Engineer: The target is a Desulfovibrionales cAMP-binding domain, of the kind found in CRP or protein kinase regulatory subunits: MRLTEITLLQDLHRPEMAPVRKLFSSRKFARGALVFEPKAGDQIFIVTSGRARVYLAYRDKEFTMAMLDAGDVYATHTRAYVQALDDLEILIASVSEVRRYLGSMPSFNSAMIHVLGDLLSHAITVIDTLAFKDVRNRLIEFLVYEARRLPRCRECRHCGQCEDGGMVSLGLNTEQMATIIGSSRQTVSSLLNVLAKDGVIQLKGRGVICIPDIAVLEACAAQEN

The starting design is a 63-residue minibinder: DEEIKEILEKFQEFLEEMLKKVEEKKKENGDEDINSAIFILLEIQKVVEGFLDFFDSFDDLFS

In silico complex, binder last:
Amino acid sequence: MRLTEITLLQDLHRPEMAPVRKLFSSRKFARGALVFEPKAGDQIFIVTSGRARVYLAYRDKEFTMAMLDAGDVYATHTRAYVQALDDLEILIASVSEVRRYLGSMPSFNSAMIHVLGDLLSHAITVIDTLAFKDVRNRLIEFLVYEARRLPRCRECRHCGQCEDGGMVSLGLNTEQMATIIGSSRQTVSSLLNVLAKDGVIQLKGRGVICIPDIAVLEACAAQEN
Amino acid sequence: DEEIKEILEKFQEFLEEMLKKVEEKKKENGDEDINSAIFILLEIQKVVEGFLDFFDSFDDLFS
């Protein structure tokens, strides 16, 4: 086995690192527990087992910015929330106490760049979706994905005439769809009605939508901008 | 050390450019989604600033 890079956890567990490890406290959290709220002190933590998510909350919406696995680091000086996704164990320390030891460790620098890269990548994706893809295209993409994933029903008069279409039971109301695509219930409802008026879908009620031709629906998103 | 600070400074520049683009988009078509994008950008800038503060020259804690 060839190791090209020593992980932060491997580095910290070396016998000569015992003095540094003593600056950290171990903390455990049950699945679903809130690990940090905004305004937490200037602390740093390292995940030792389990998973956590870092998210921002704004106007009743949540935006997941990163997923933290074992070996990942994060700092608590932001307005982000941290939530345990599994039973979670972390090592936590004050930045001021550990800075002089960690700042020169290549494994720590690598872990921090990795988390920043993930945060930036997720932020770009979310911002591109929110600012540059309109909600209409997000809704269309969602409907196409569900229509291809879910079983088809032949109750719609148009289903038997289209090779790539049919009746789809989403099992979701408009509010739930809005949460998934990052919009309001009113916006999603208006867009569904526009698509229905254009004949691209047919609304059947109770979360059932007929999509006569999935490729025609998908093409509506490709025409945007 | 110095490489990390350069990477973080490039992240700051990128975030500032993205913020300008999103704010320009807001002038054309501001809505709740644009405001959410601005909020996210500002919070990510704070994360990068916090990491930069971590890697700035050490305040000698024993001087």

What is the site like?

Analyst: The binder's two helices lie along a hydrophobic stretch of target helix, from Met112 to Phe132. The second also reaches strand residues Leu56, Tyr58, Phe63 and Met65, with Arg59, Lys61 and Arg79 nearby. All structures and binding outcomes here are computed, not measured.

Engineer: Each variant builds on the best design so far. What do K25R and F51M do?

Analyst: Predicted binding stays level, so neither is kept. In the first helix, Arg25 finds a salt bridge with target Asp134. In the second, flexible Met51 retains the phenylalanine's contact with target Met112 but trades Leu116 for Val115.

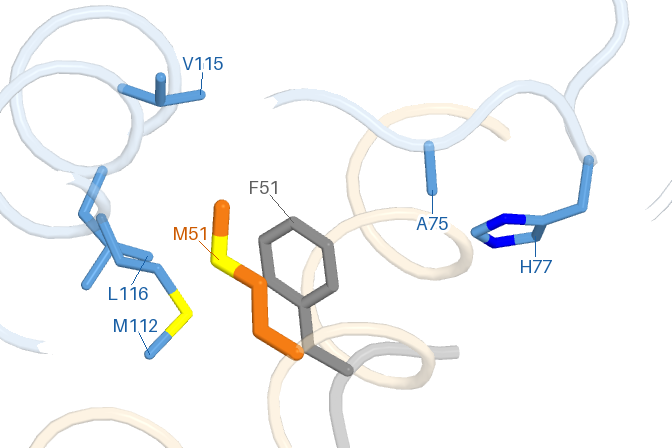
F51M near target Met112, Val115 and Leu116, with the old side chain gray, the new orange and target residues blue. Here and below, any dashes link polar atoms that lie close in one sampled model; a bond that most other predictions lack is treated as absent in the text.

Engineer: And V47I with F62N, in the second helix?

Analyst: A predicted gain, and both carry forward. Ile47 meets target Thr78 and Leu119 as valine did, perhaps filling the space better with its extra carbon. Position 62 has no steady target contact either way, though its change may contribute.

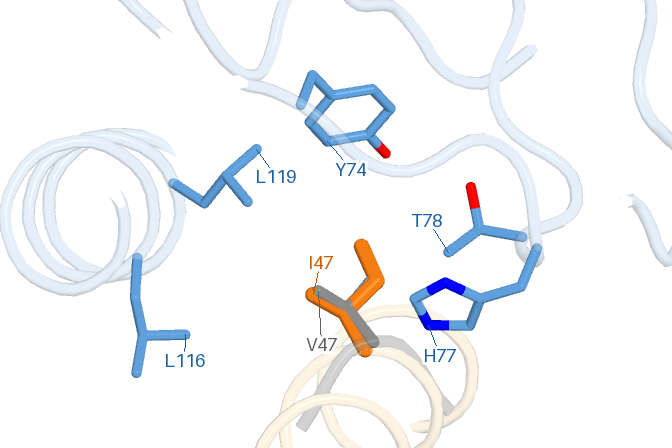
V47I beside target Thr78 and Leu119.

Engineer: How about I4V, E32R and I47L?

Analyst: They bring a predicted loss, with no reliable placement of the binder. Ile4 had rested against target Asn109 and Ile113, and Ile47 against Thr78 and Leu119. Glu32 had paired with target Arg59, which an arginine could repel. Any of the three might be responsible.

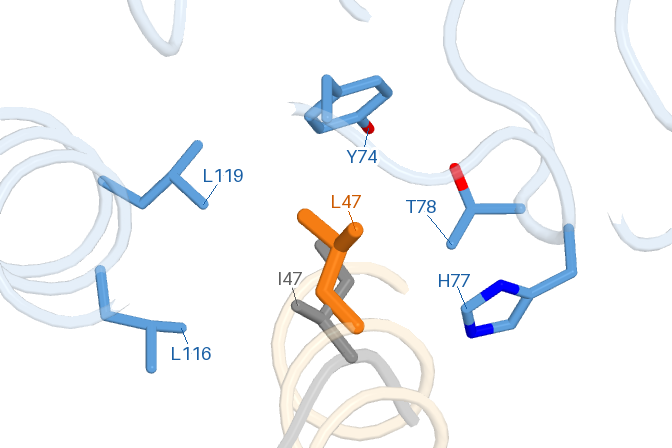
I47L with target Thr78 and Leu119.

Engineer: What about F14G and A37L, one in each helix?

Analyst: The result is a predicted loss, and the binding arrangement is uncertain. Glycine removes the ring that touched target Ile124 and can destabilize a helix. Leucine may crowd the spot where Ala37 met target Ile127 and Leu130.

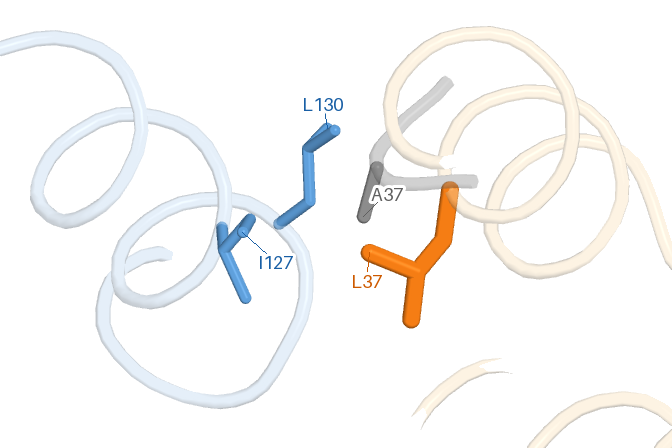
A37L next to target Ile127 and Leu130.

Engineer: Suppose the second helix takes F51A and F58L.

Analyst: There is no clear predicted difference, and both are dropped. Ala51 loses target Met112 and only grazes Leu116, while Leu58 keeps Gly103 and adds Arg99 and Arg100. The effects may cancel.

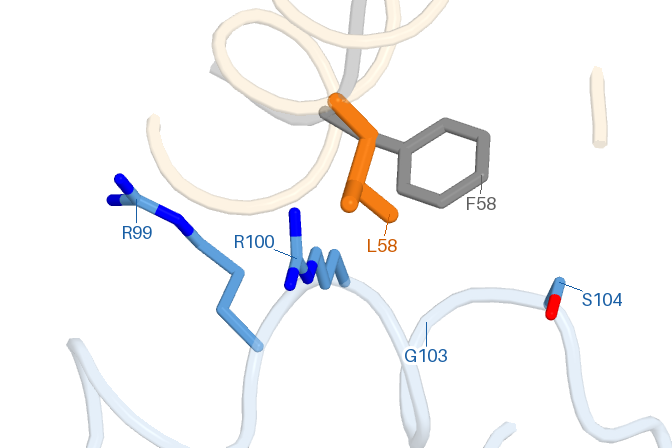
F58L near target Arg99, Arg100 and Gly103.

Engineer: What happens with N35D, I40V and F58I, in that same helix?

Analyst: This is a predicted gain and becomes the best design so far. Asp35 largely leaves target Tyr58, but brings negative charge near a basic loop. The smaller Val40 retains target Leu56, Phe63, Met65 and Ile127 and adds Val126, while Ile58 adds Arg99 to Gly103. Binder Gly50 also forms a backbone hydrogen bond to target His77. The helix may seat better, though no single change can claim that.

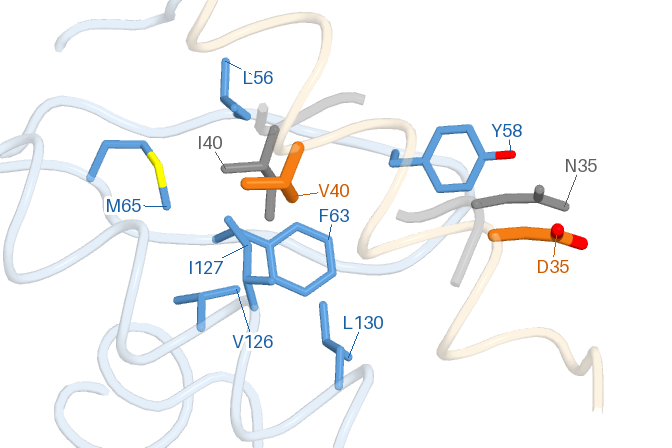
I40V and N35D among target Leu56, Tyr58, Phe63, Met65 and Val126.

Engineer: And I4T with F14I, in the first helix?

Analyst: The pair gives a predicted loss. Thr4 holds target Ile113 but loses Asn109, and Ile14 holds Leu120 but loses Ile124. Reduced hydrophobic cover is a plausible cause, despite a new salt bridge from binder Asp35 to target Arg59.

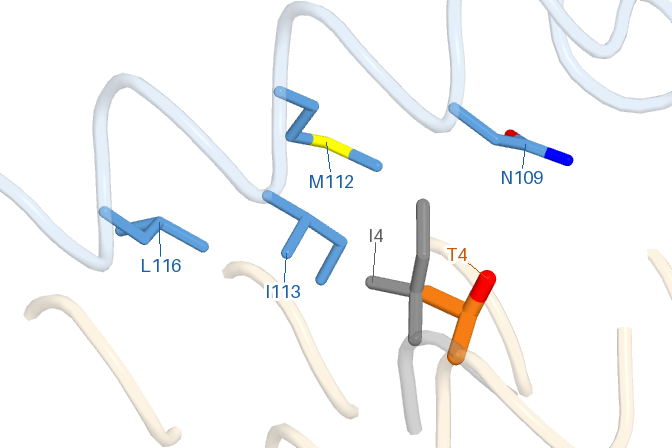
I4T beside target Asn109 and Ile113.

Engineer: How do F11Y and A37W fare?

Analyst: The predicted loss is large, and no dependable pose emerges. Phe11 had lain against target Leu120, where tyrosine's hydroxyl might be buried without a partner. Tryptophan may be too bulky where Ala37 met target Leu130. Both variants enlarging position 37 suggest tight space, although each includes another change.

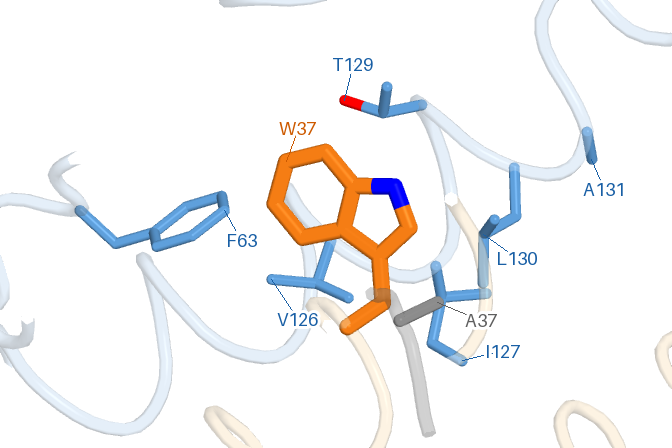
A37W near target Ile127, Leu130 and Ala131.

Engineer: What of M18E and L41V, one per helix?

Analyst: Together they yield a predicted gain and are retained. Val41 touches target Ile127 as leucine did, with less bulk. Glu18 gives up methionine's contact with Ile127 and sits near the like charge of target Asp128, which looks unfavorable. The contacts don't explain this result.

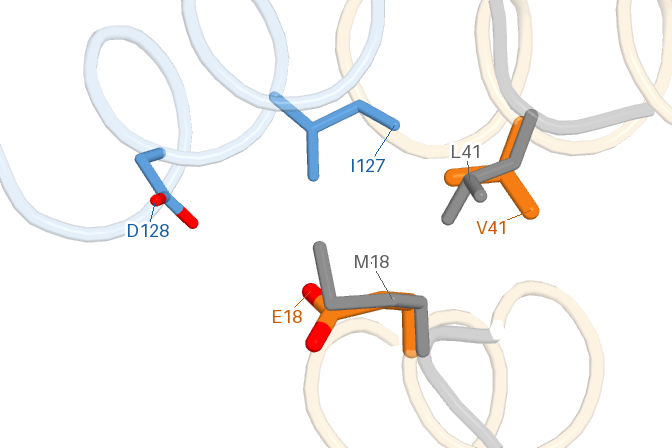
M18E and L41V by target Ile127 and Asp128.

Engineer: Then I44V and D56E, in the second helix?

Analyst: A predicted gain, so both stay. Binder Val44 keeps target Ala123 but releases Leu56 and Met65, and binder Leu15 regains target Leu120. Position 56 of the binder makes no lasting contact before or after. Valine may let the helices settle differently, or glutamate may stabilize the helix better than aspartate.

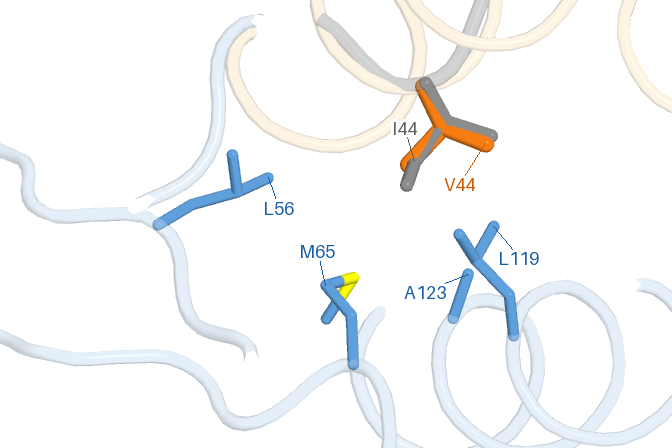
I44V among target Leu56, Met65 and Ala123.

Engineer: What comes of K10E and V48M?

Analyst: Predicted binding is essentially unchanged, and neither is adopted. Position 10, in the first helix, stays clear of the target. Met48, in the second, reaches target Leu120, which valine did not, but contacts slip at binder Glu3 and Phe54.

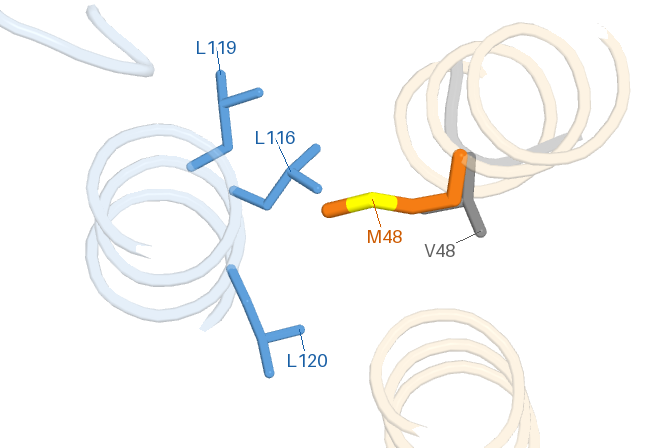
V48M near target Leu116, Leu119 and Leu120.

Engineer: And D1S with F14I?

Analyst: These join the best design so far, with a predicted gain. At the binder's tip, Ser1 only brushes target Asn109, as aspartate did. Ile14 lightly touches target Leu120 and Ile124, and binder Glu18 now lies against Ile124 and Ile127, perhaps using room the ring vacated. The earlier loss with F14I may therefore reflect I4T or the different background.

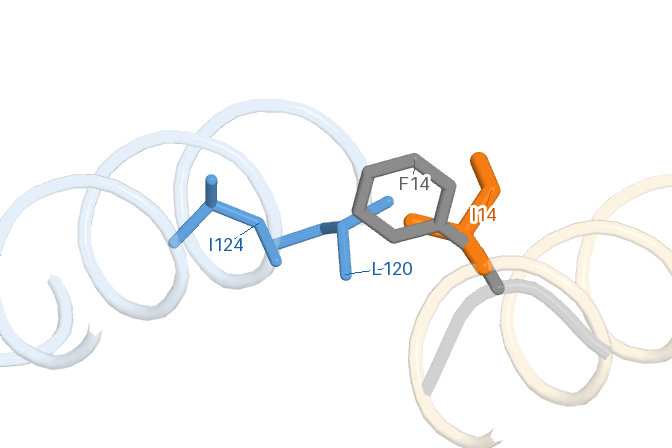
F14I beside target Leu120 and Ile124.

Engineer: How do E32D, L42R and V48M work out in the second helix?

Analyst: They make little predicted difference and are set aside. Asp32 forms a salt bridge with target Arg59, which glutamate hardly touched, and Met48 reaches target Leu116 and Leu120. Position 42 remains off the interface. The added contacts bring no evident benefit.

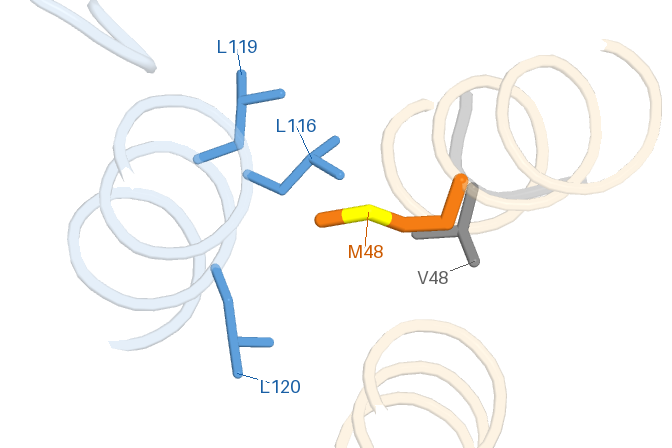
V48M with target Leu116 and Leu120.

Engineer: What about S36A, V48M and S57E, along that helix?

Analyst: The prediction holds steady, and the design stays as it was. Ala36 meets target Tyr58, Phe63 and Leu130 just as serine did, suggesting the hydroxyl is dispensable. Met48 touches target Leu119 and Leu120, and Glu57 replaces serine's hydrogen bond to target Arg99 with a salt bridge.

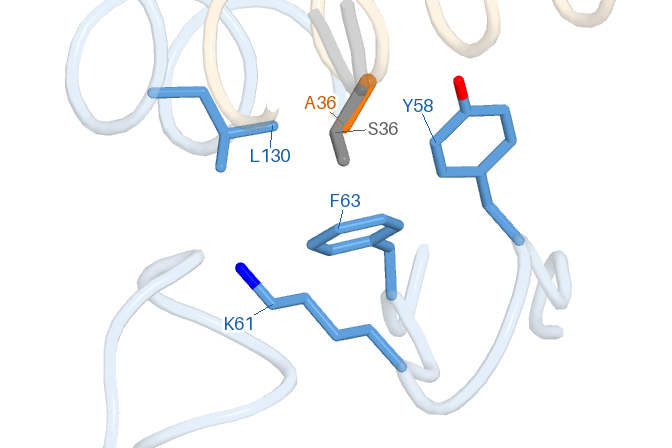
S36A among target Tyr58, Phe63 and Leu130.

Engineer: And K25Q with I34V?

Analyst: Neither a predicted gain nor a loss, so they are left out. Gln25 keeps lysine's contact with target Phe132 and hydrogen-bonds to the backbone of Ala131. Early in the second helix, the shorter Val34 loosens isoleucine's hold on Ala131, possibly offsetting that bond.

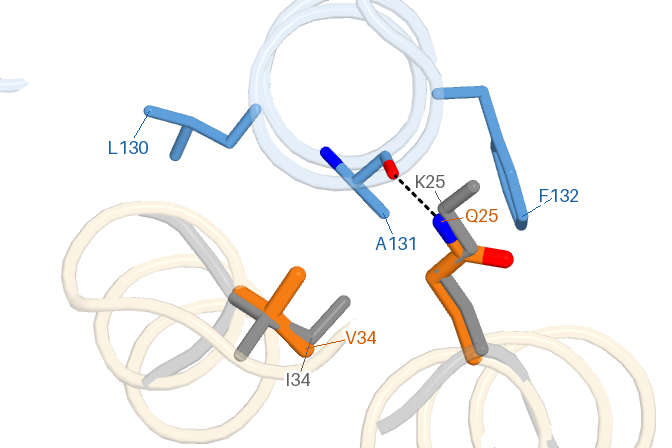
K25Q and I34V near target Ala131 and Phe132.

Engineer: What if K25Q comes with E43S?

Analyst: That combination shows a predicted loss. Gln25 still touches target Phe132, without the hydrogen bond. Midway along the second helix, Ser43 keeps target Leu56 but forfeits glutamate's salt bridge with Arg79. Since K25Q was tolerated before, the missing bridge is the likelier cause.

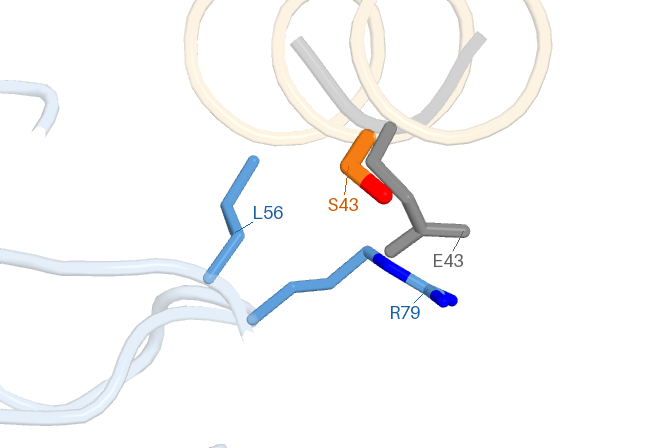
E43S beside target Leu56 and Arg79.

Engineer: How about K21L and V48M?

Analyst: Predicted binding is much the same, and neither carries forward. In the first helix, Leu21 makes less contact with target Phe132 than lysine's long side chain did. Met48 again reaches target Leu120, yet no variant containing it comes out ahead.

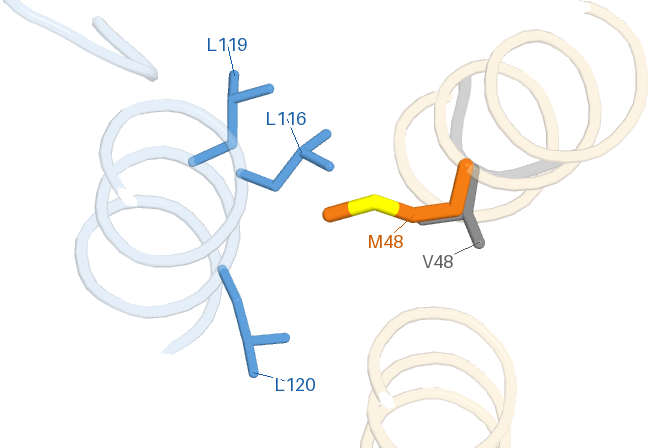
V48M by target Leu119 and Leu120.

Engineer: And D33N with V41L, in the second helix?

Analyst: A predicted loss follows. Asp33 had salt bridges with target Lys61 and Lys133. Neutral asparagine keeps Leu130 and a hydrogen bond to Lys61, while binder Asp31 also loses its bridge to Lys133. Leu41 still touches target Ile127. Lost charge pairing is a likely cause, but restoring leucine undoes part of an earlier gain and may matter too.

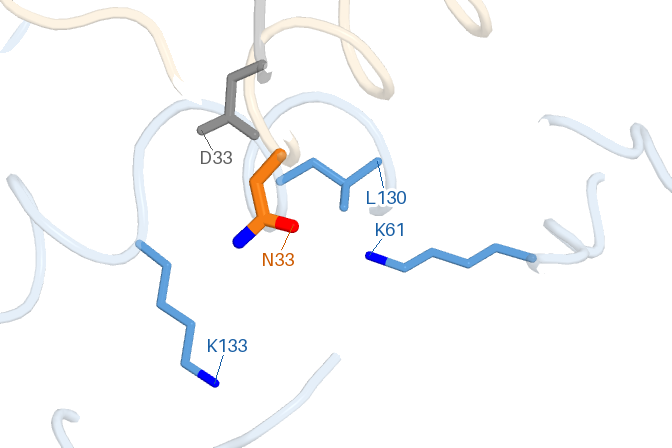
D33N near target Lys61, Leu130 and Lys133.

Engineer: Which design is best overall?

Analyst: The one reached with D1S and F14I, which also carries M18E, N35D, I40V, L41V, I44V, V47I, D56E, F58I and F62N. It shows a large predicted gain over the start, with a confidently modelled interface.

Its sequence is: SEEIKEILEKFQEILEEELKKVEEKKKENGDEDIDSAIFVVLEVQKIVEGFLDFFESIDDLNS

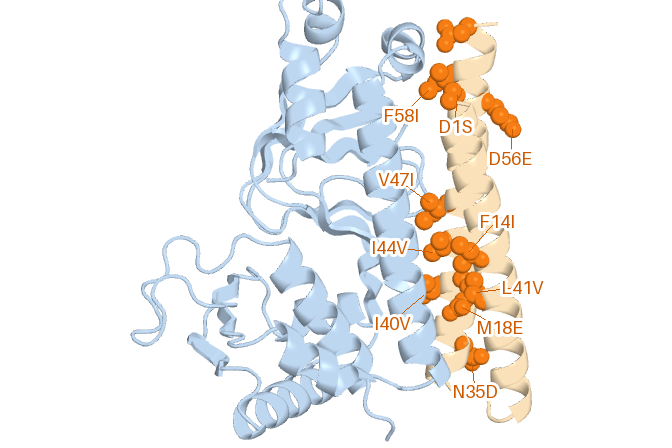
The final complex, with the target pale blue, the binder pale orange and side chains that differ from the start as orange spheres.

Engineer: So what does this target want from a binder?

Analyst: The predictions favor hydrophobic side chains at binder positions 4, 8, 11 and 15, covering target Ile113, Leu116 and Leu120. The second helix appears to suit small residues at 36 and 37, valines at 40, 41 and 44 around target Ala123 and Ile127, and isoleucine at 47 and 58. Binder Phe39 covers target Tyr58, and Phe51, Phe54 and Phe55 cover the patch around His77, Phe108 and Met112, although 51 accepts smaller replacements.

They also favor acidic residues at binder 31, 33, 35 and 43, facing target Lys133, Lys61, Arg59 and Arg79. Avoid bulk at 37, neutralizing 33 or 43, and arginine at 32, and be wary of shrinking Ile4, adding a hydroxyl to Phe11 or putting glycine at 14. Each caution comes from combined changes, so it remains an inference.